# Substitutions in a nanobody against a RelE/ParE family toxin

The target is a type II toxin-antitoxin system RelE/ParE family toxin from Armatimonadota.

Target sequence: MRSIVRTDEFERELLLIEPDVARSDEFLEGVEWLLSRDPVAGLQLNNRVWSLDTSEFALIEPLTVYYTFDDKRVWLLAIRRPIERPED

Starting nanobody, numbered sequentially rather than by an antibody scheme: DVQLVESGGGSVQAGGSLRLSCAASGRNLPLKSMAWFRQAPGKEREFVVAINRQFDLESYADSVKGRFTISVDNAKDTVYLQMNSLKPEDTAVYYCAASKAFLGVGDSADYWGLGTQVTVSS

Backbone model:
């Protein structure tokens, strides 16, 4: 099970998206539980960077978490809202 | 202070290709990402593509996926946009942008170029 490292950029972006600490902590608990156990659950974007679509969590608005990992750690690199894309 | 200078714009027939360049100078790093945006007359500026320089992560707008390719030469602090299979809808002023953020999307880029005109005729 890998340890989680949050970058300053990730933490700042999450605070801007969800300033309620209780809600953001609950969201992070789910993301970190998943990625520490199964970091390949996301979509691989290149040799080092992966993305996790959090729409299935349904705790706060859907977000994209960018991360990288090795055999010991997962680094949460950035988080952002999906770009405004109407599905219709 | 960082300055961004675009070049390579011009006129081309539909189906043609152009290659844009953006050279950065005077940089006080770190700039984590570079991007291209475009603005057609009477429309809002829109995101085209970004690249994170550290991880080589590319993100493309759906309208240009498969036709446009971003690349970077970190030794020259230059980013390129190869535009293939151009359509009249690609006609716009193309702006280079640079950001301290992981991916510089939206209007939050830290530095902007002056833009270069691309015109695609049918």
């Amino acid at each position: 099970m890998r340890s989680i490292v949050r970058t300053d950029e990730f933490e700042r972006e999450l605070l801007l998206i969800e300033p309620d600490v209780a809600r953001s902590d609950e969201f992070l608990e789910g993301v970190e539980w998943l990625l520490s156990r199964d970091p390949v659950a996301g979509l691989q974007l290149n040799n080092r960077v992966w993305s996790l679509d959090t729409s299935e969590f349904a705790l706060i608005e859907p977000l994209t978490v960018y991360y990288t990992f090795d055999d010991k750690r997962v680094w949460l690199l950035a988080i952002r809202r999906p770009i405004e894309r109407p599905e219709d | 202070d960082v300055q961004l200078v675009e070049s390579g714009g011009g006129s081309v027939q539909a189906g043609g290709s152009l290659r844009l360049s953006c050279a950065a100078s005077g940089r006080n790093l770190p700039l984590k990402s570079m991007a291209w945006f475009r603005q057609a007359p009477g429309k809002e500026r829109e995101f085209v593509v970004a690249i994170n320089r550290q991880f080589d992560l590319e993100s493309y707008a759906d309208s240009v996926k498969g036709r446009f390719t971003i690349s970077v030469d970190n030794a020259k602090d230059t980013v390129y946009l190869q535009m293939n299979s151009l359509k009249p809808e690609d006609t716009a002023v193309y702006y280079c942008a640079a950001s301290k953020a992981f991916l510089g999307v939206g209007d939050s880029a830290d530095y902007w170029g002056l833009g270069t005109q691309v015109t695609v005729s049918s």

Every structure and binding outcome here is computed, not measured.

## S to H at position 59

Q: Binder S59, in CDR2, has no steady contact with the target. Up, down, or flat: how does H here affect predicted binding?

A: Up, and this design becomes the current lead. H59 rests against target I83, as binder V105 now does too. The larger ring probably spans a gap that serine cannot.

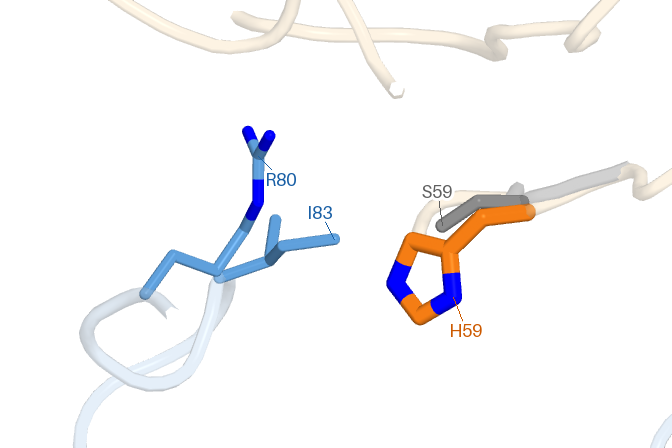
S to H at position 59 near target R80 and I83, with the old side chain gray, the new one orange and target residues blue. Each close-up shows one of several predicted models, with close polar atoms joined by dashes; the text counts only contacts that most of the models share.

## D to E at position 56, F to Y at 102, L to A at 103

Q: Binder D56, F102 and L103 make backbone hydrogen bonds to target N46, E9 and R80, respectively. F102, in CDR3, also lies against target Y66, L77 and A78. Briefly: these substitutions and binding?

A: They impair it severely in the prediction, leaving no reliable pose. This design cannot show which substitution is responsible.

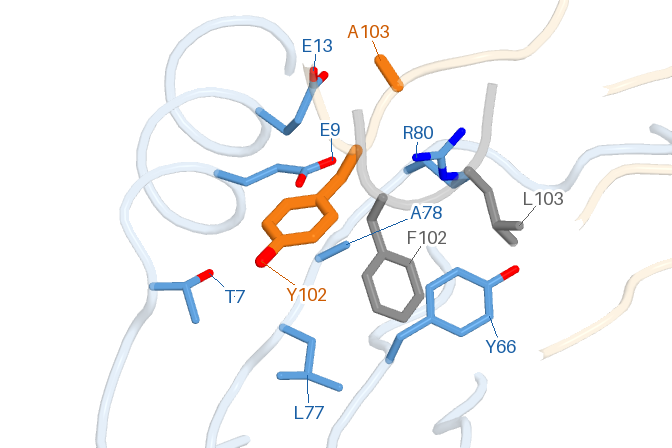
F to Y at position 102 and L to A at 103, overlaid on the lead's pose near target Y66 and R80.

## L to I at position 57

Q: Binder L57, in CDR2, nestles against target L45 and Y66. Does I improve recognition?

A: No, predicted recognition worsens sharply, and the binder cannot be placed with confidence. Both residues are hydrophobic and equal in size, so where the side chain branches probably matters.

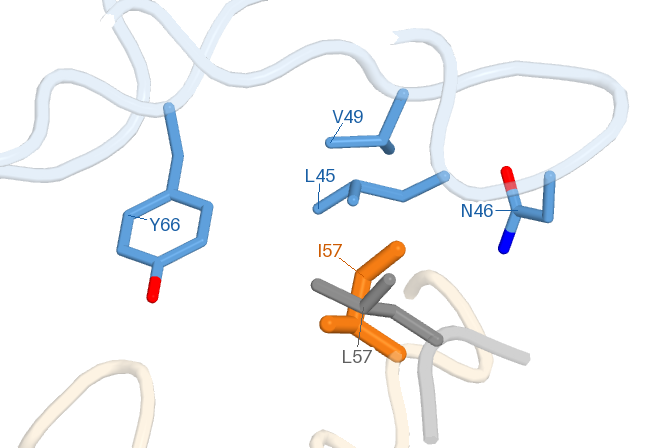
L to I at position 57, beside target L45 and Y66.

## Q to S at position 54, F to E at 102, L to Q at 103

Q: Binder Q54, in CDR2, and L103 make backbone hydrogen bonds to target R48 and R80, while binder F102 covers target Y66, L77 and A78. What's the verdict on these substitutions?

A: Unfavorable: much weaker predicted binding, with no dependable pose. A charge on that nonpolar patch is a plausible cause, though it is not isolated here.

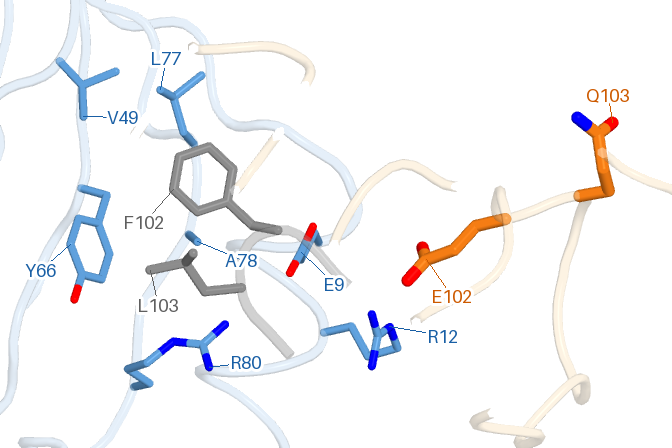
F to E at position 102 and L to Q at 103, overlaid on the lead's pose near target Y66 and R80.

## F to D at position 102

Q: Now only binder F102 changes, over target Y66, L77 and A78. With D, does predicted binding go up, go down, or stay flat?

A: Far down, with no convincing complex. D likely leaves the patch uncovered while bringing negative charge near target E9.

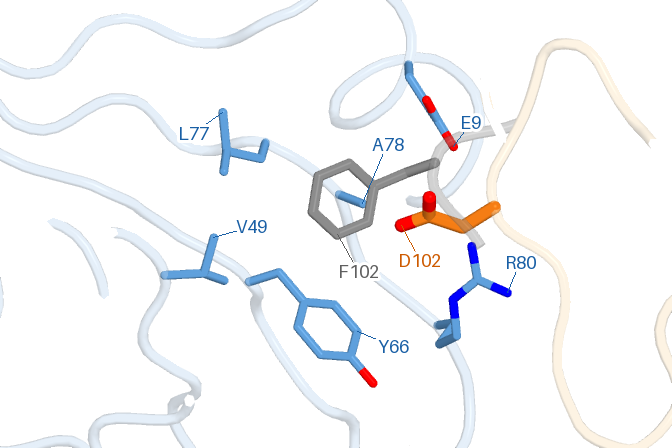
F to D at position 102, overlaid on the lead's pose near target E9, Y66 and L77.

## K to Q at position 32, Q to E at 54, F to Y at 102

Q: Binder K32, in CDR1, forms a salt bridge with target E9. Binder Q54 bonds to target R48, and binder F102 covers the nonpolar patch. What do these substitutions do to binding?

A: They are predicted to impair it greatly, and the pose is uncertain. Losing the salt bridge may contribute, but the effects cannot be separated.

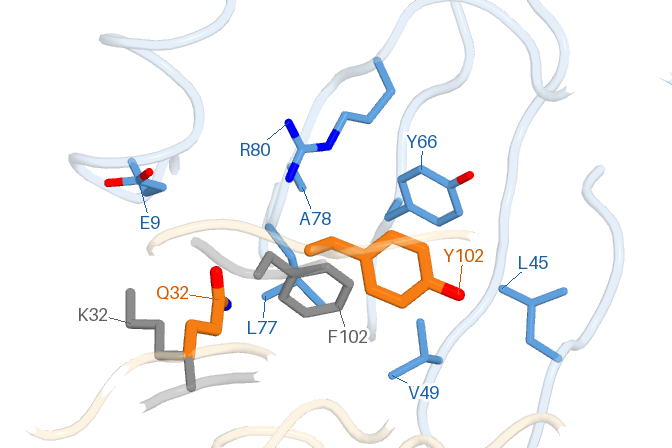
F to Y at position 102 and K to Q at 32, with target E9, Y66 and L77.

## F to Y at position 102

Q: Binder F102 presses its ring onto target Y66, L77 and A78. Does Y alone, which adds a hydroxyl, improve recognition?

A: No, computed recognition is far worse, with no trustworthy pose. The site may lack room or a partner for the hydroxyl. This substitution could by itself account for both earlier designs containing it.

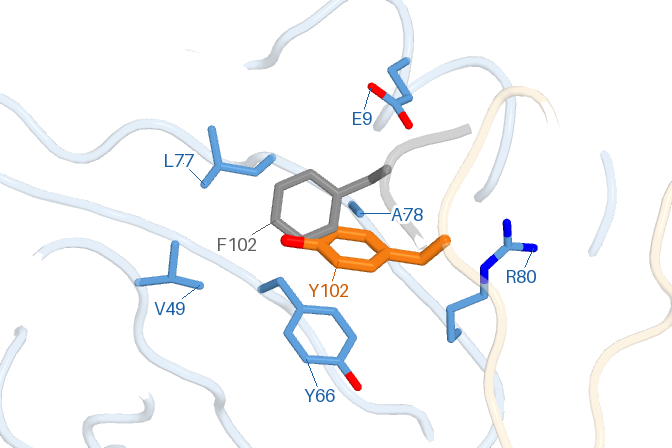
F to Y at position 102, among target Y66, L77 and A78.

## A to K at position 101

Q: Binder A101, in CDR3, only grazes target E9. What's the binding verdict on K?

A: Favorable: stronger predicted binding. K101 forms a salt bridge with target E13. Binder F102 also gains contact with target V49, while binder L103 loses its backbone bond to target R80. A long, positive side chain plausibly suits this acidic helix. The current lead now carries H59 and K101.

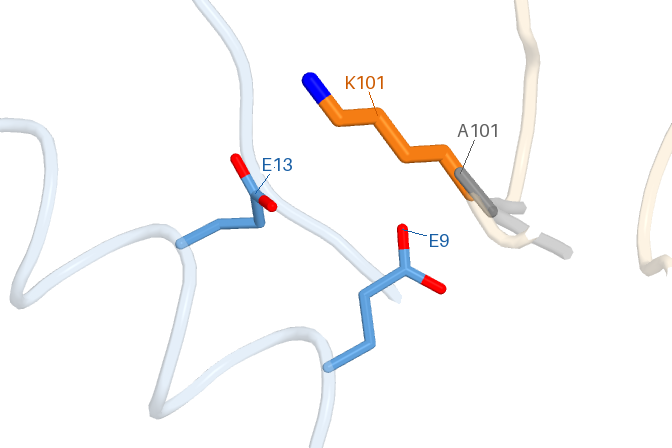
A to K at position 101, with target E9 and E13.

## L to R at position 57

Q: Binder L57 sits against target L45 and Y66. Up, down, or flat with R?

A: Down, steeply, in the prediction, which yields no reliable pose. A long, charged side chain probably fits poorly on this nonpolar surface.

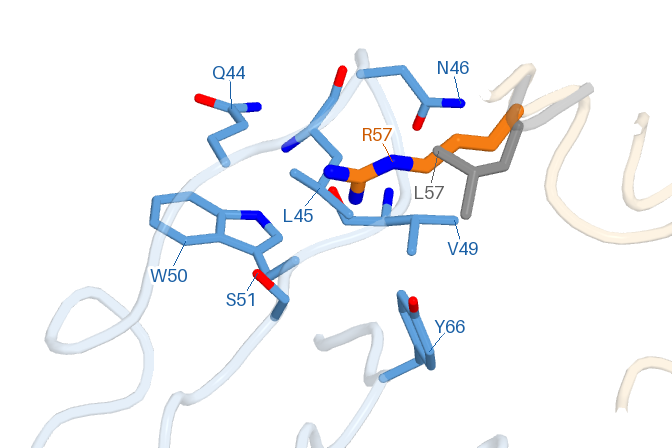
L to R at position 57, overlaid on the lead's pose near target L45 and Y66.

## F to I at position 102

Q: Binder F102 now contacts target V49, Y66, L77 and A78. Briefly: I here, and binding?

A: It badly impairs predicted binding, and the placement is uncertain. Hydrophobicity alone seems insufficient, since a smaller, branched side chain cannot reproduce a flat ring.

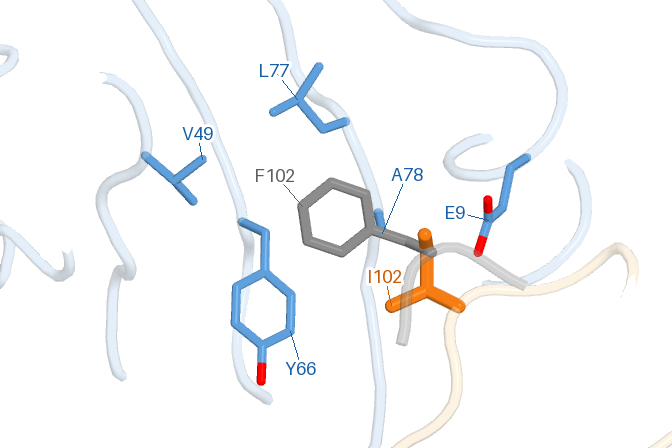
F to I at position 102, overlaid on the lead's pose near target V49, Y66 and L77.

## F to R at position 102

Q: Besides covering that patch, binder F102 makes a backbone hydrogen bond to the target's acidic E9. Does R improve recognition?

A: No, modelled recognition falls a long way, and no credible pose emerges. Any attraction to E9 apparently cannot repay the loss of the ring.

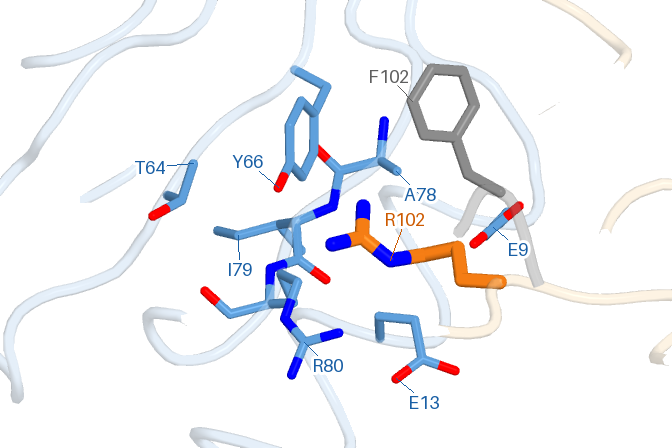
F to R at position 102, overlaid on the lead's pose near target E9, E13 and Y66.

## F to I at position 55

Q: Binder F55, in CDR2, lies across target R48, V49 and L77, with a backbone hydrogen bond to target N46. What's the verdict on I?

A: Unfavorable: far weaker predicted binding, without a settled pose. The broad ring likely spans target residues that I cannot reach together.

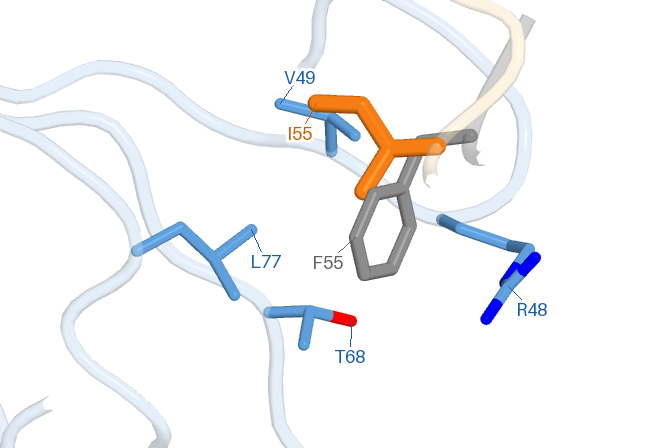
F to I at position 55, overlaid on the lead's pose near target R48, V49 and L77.

## L to H at position 57

Q: Binder L57 still meets target L45 and Y66. Does H send predicted binding up, down, or nowhere?

A: Far down, with the pose in doubt. As I, R and H all fare poorly, this site seems to need both leucine's shape and its nonpolar character.

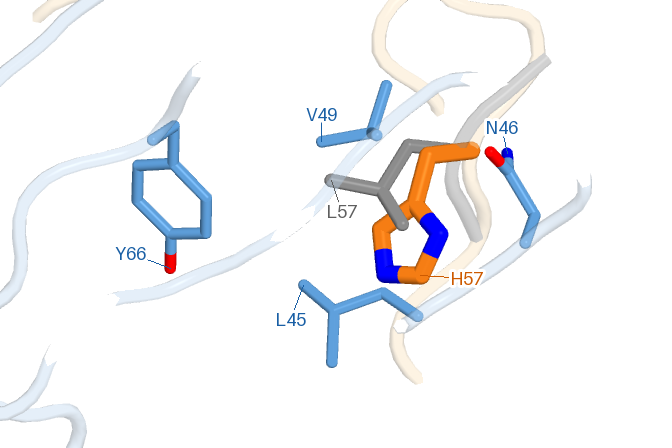
L to H at position 57, overlaid on the lead's pose near target L45 and Y66.

## R to T at position 53, K to S at 101, F to Q at 102

Q: Binder R53, in CDR2, has no steady target contact, K101 pairs with target E13, and binder F102 covers the nonpolar patch. In brief, how does binding respond?

A: It suffers greatly in the prediction, with no clear pose. Removing both salt bridge and ring is a likely reason, though no substitution can be singled out.

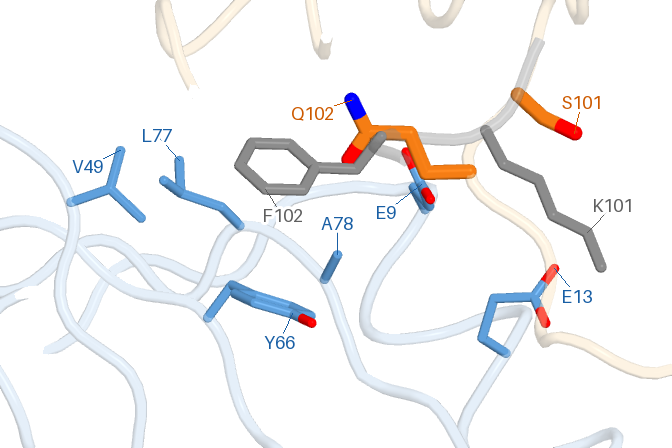
F to Q at position 102 and K to S at 101, overlaid on the lead's pose near target E13 and Y66.

## D to V at position 56

Q: In the current lead, binder D56 in CDR2 only brushes target N46. Does V improve recognition?

A: No, predicted recognition is much worse, and the binder has no assured position. So slight a contact does not explain this. Perhaps the branched V disturbs the loop holding binder F55 and L57.

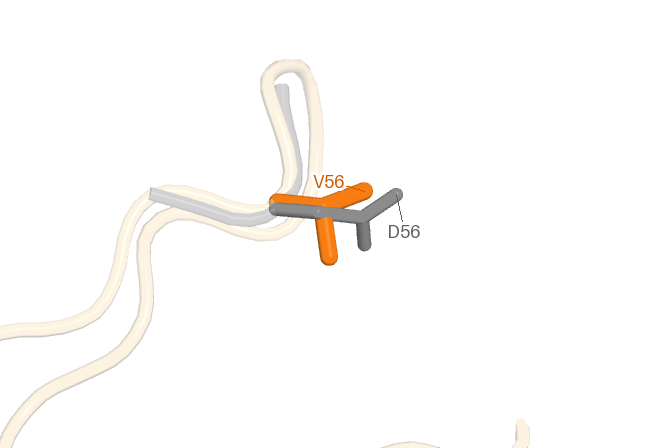
D to V at position 56, overlaid on the lead's pose, with no target residue close enough to draw.

## L to I at position 31, Q to E at 54, V to I at 105

Q: Binder L31, in CDR1, has no steady target contact. Binder Q54 makes a backbone bond to target R48, and binder V105, in CDR3, touches target I83. What's the verdict?

A: Favorable: stronger predicted binding, and all three substitutions join the current lead. I31 still lacks a steady contact, E54 keeps the backbone bond, and I105 stays against target I83. Extra nonpolar bulk or negative charge near target R48 might help, but the unchanged contacts do not settle it.

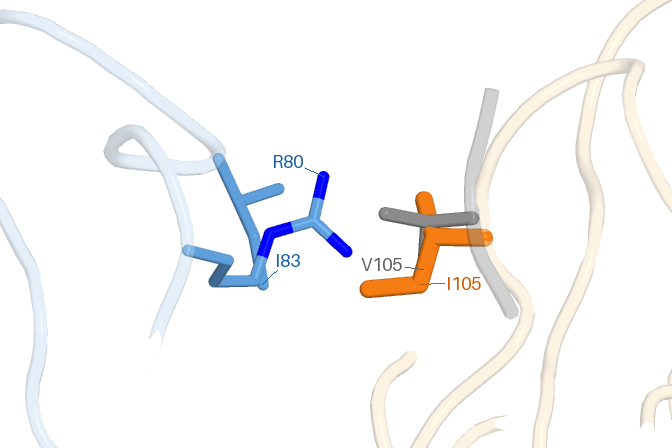
V to I at position 105, with target R80 and I83.

## L to Q at position 103

Q: Binder L103, in CDR3, now just skims target Y66 and R80. Up, down, or flat with Q?

A: Predicted binding goes far down, with no reliable pose. These light contacts do not account for it. L103 may help shape the loop that presents binder F102.

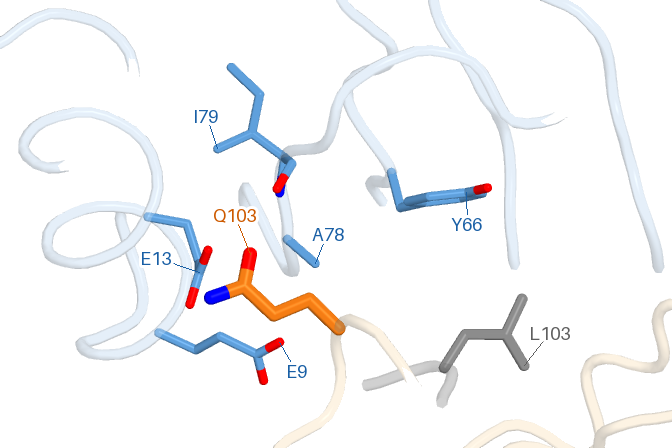
L to Q at position 103, overlaid on the lead's pose near target Y66, A78 and I79.

## D to N at position 56

Q: Binder D56 lightly touches target N46. Briefly: N here, and binding?

A: No real effect is predicted, so the current lead keeps D. N56 makes the same glancing contact. Set beside the result for V, this suggests that a small, polar shape matters more than charge.

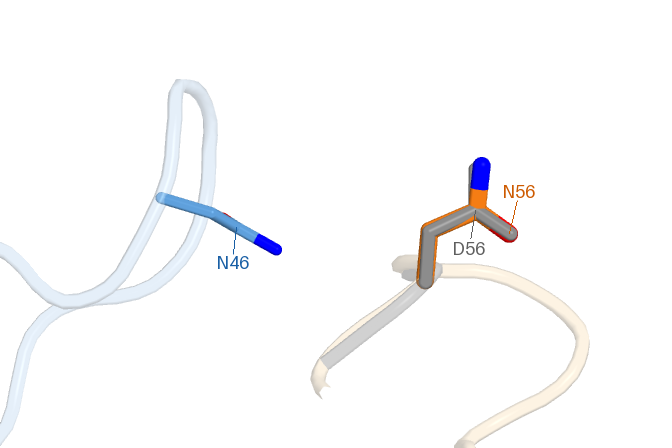
D to N at position 56, beside target N46.

## What this target wants from a binder

The best design combines L to I at position 31, Q to E at 54, S to H at 59, A to K at 101 and V to I at 105. It is predicted to bind far better than the start, with moderate confidence in the modelled interface.

Final sequence: DVQLVESGGGSVQAGGSLRLSCAASGRNLPIKSMAWFRQAPGKEREFVVAINREFDLEHYADSVKGRFTISVDNAKDTVYLQMNSLKPEDTAVYYCAASKKFLGIGDSADYWGLGTQVTVSS

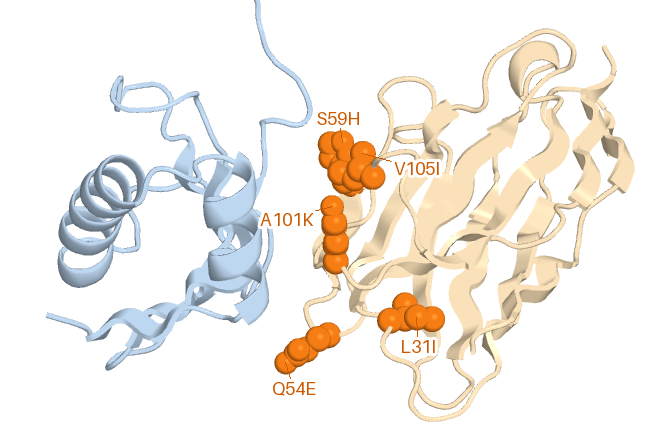
The final complex, with the target pale blue, the binder pale orange and side chains that differ from the start as orange spheres.

The predictions favor a closely fitted nonpolar core: binder F55, L57 and F102 over target L45, V49, Y66, L77 and A78. Every replacement tried at those positions fares much worse, even the conservative ones. Backbone hydrogen bonds to target E9, N46 and R48 surround this core.

Gains come around the edge, where the predictions favor binder H59 and a nonpolar residue at 105 against target I83, and positive side chains facing the acidic helix. Binder K32 pairs with target E9. Binder K101 pairs with target E13 when introduced, although that bridge is not among the final model's main contacts. Binder framework residue D62 lies near target E84, a possible repulsion that remains untested.

The predictions also favor keeping D or N at binder position 56 and L at 103, despite their faint contacts. They argue against adding charge or polarity to the core, changing its shapes, or assuming that a lightly touching loop residue is free to change.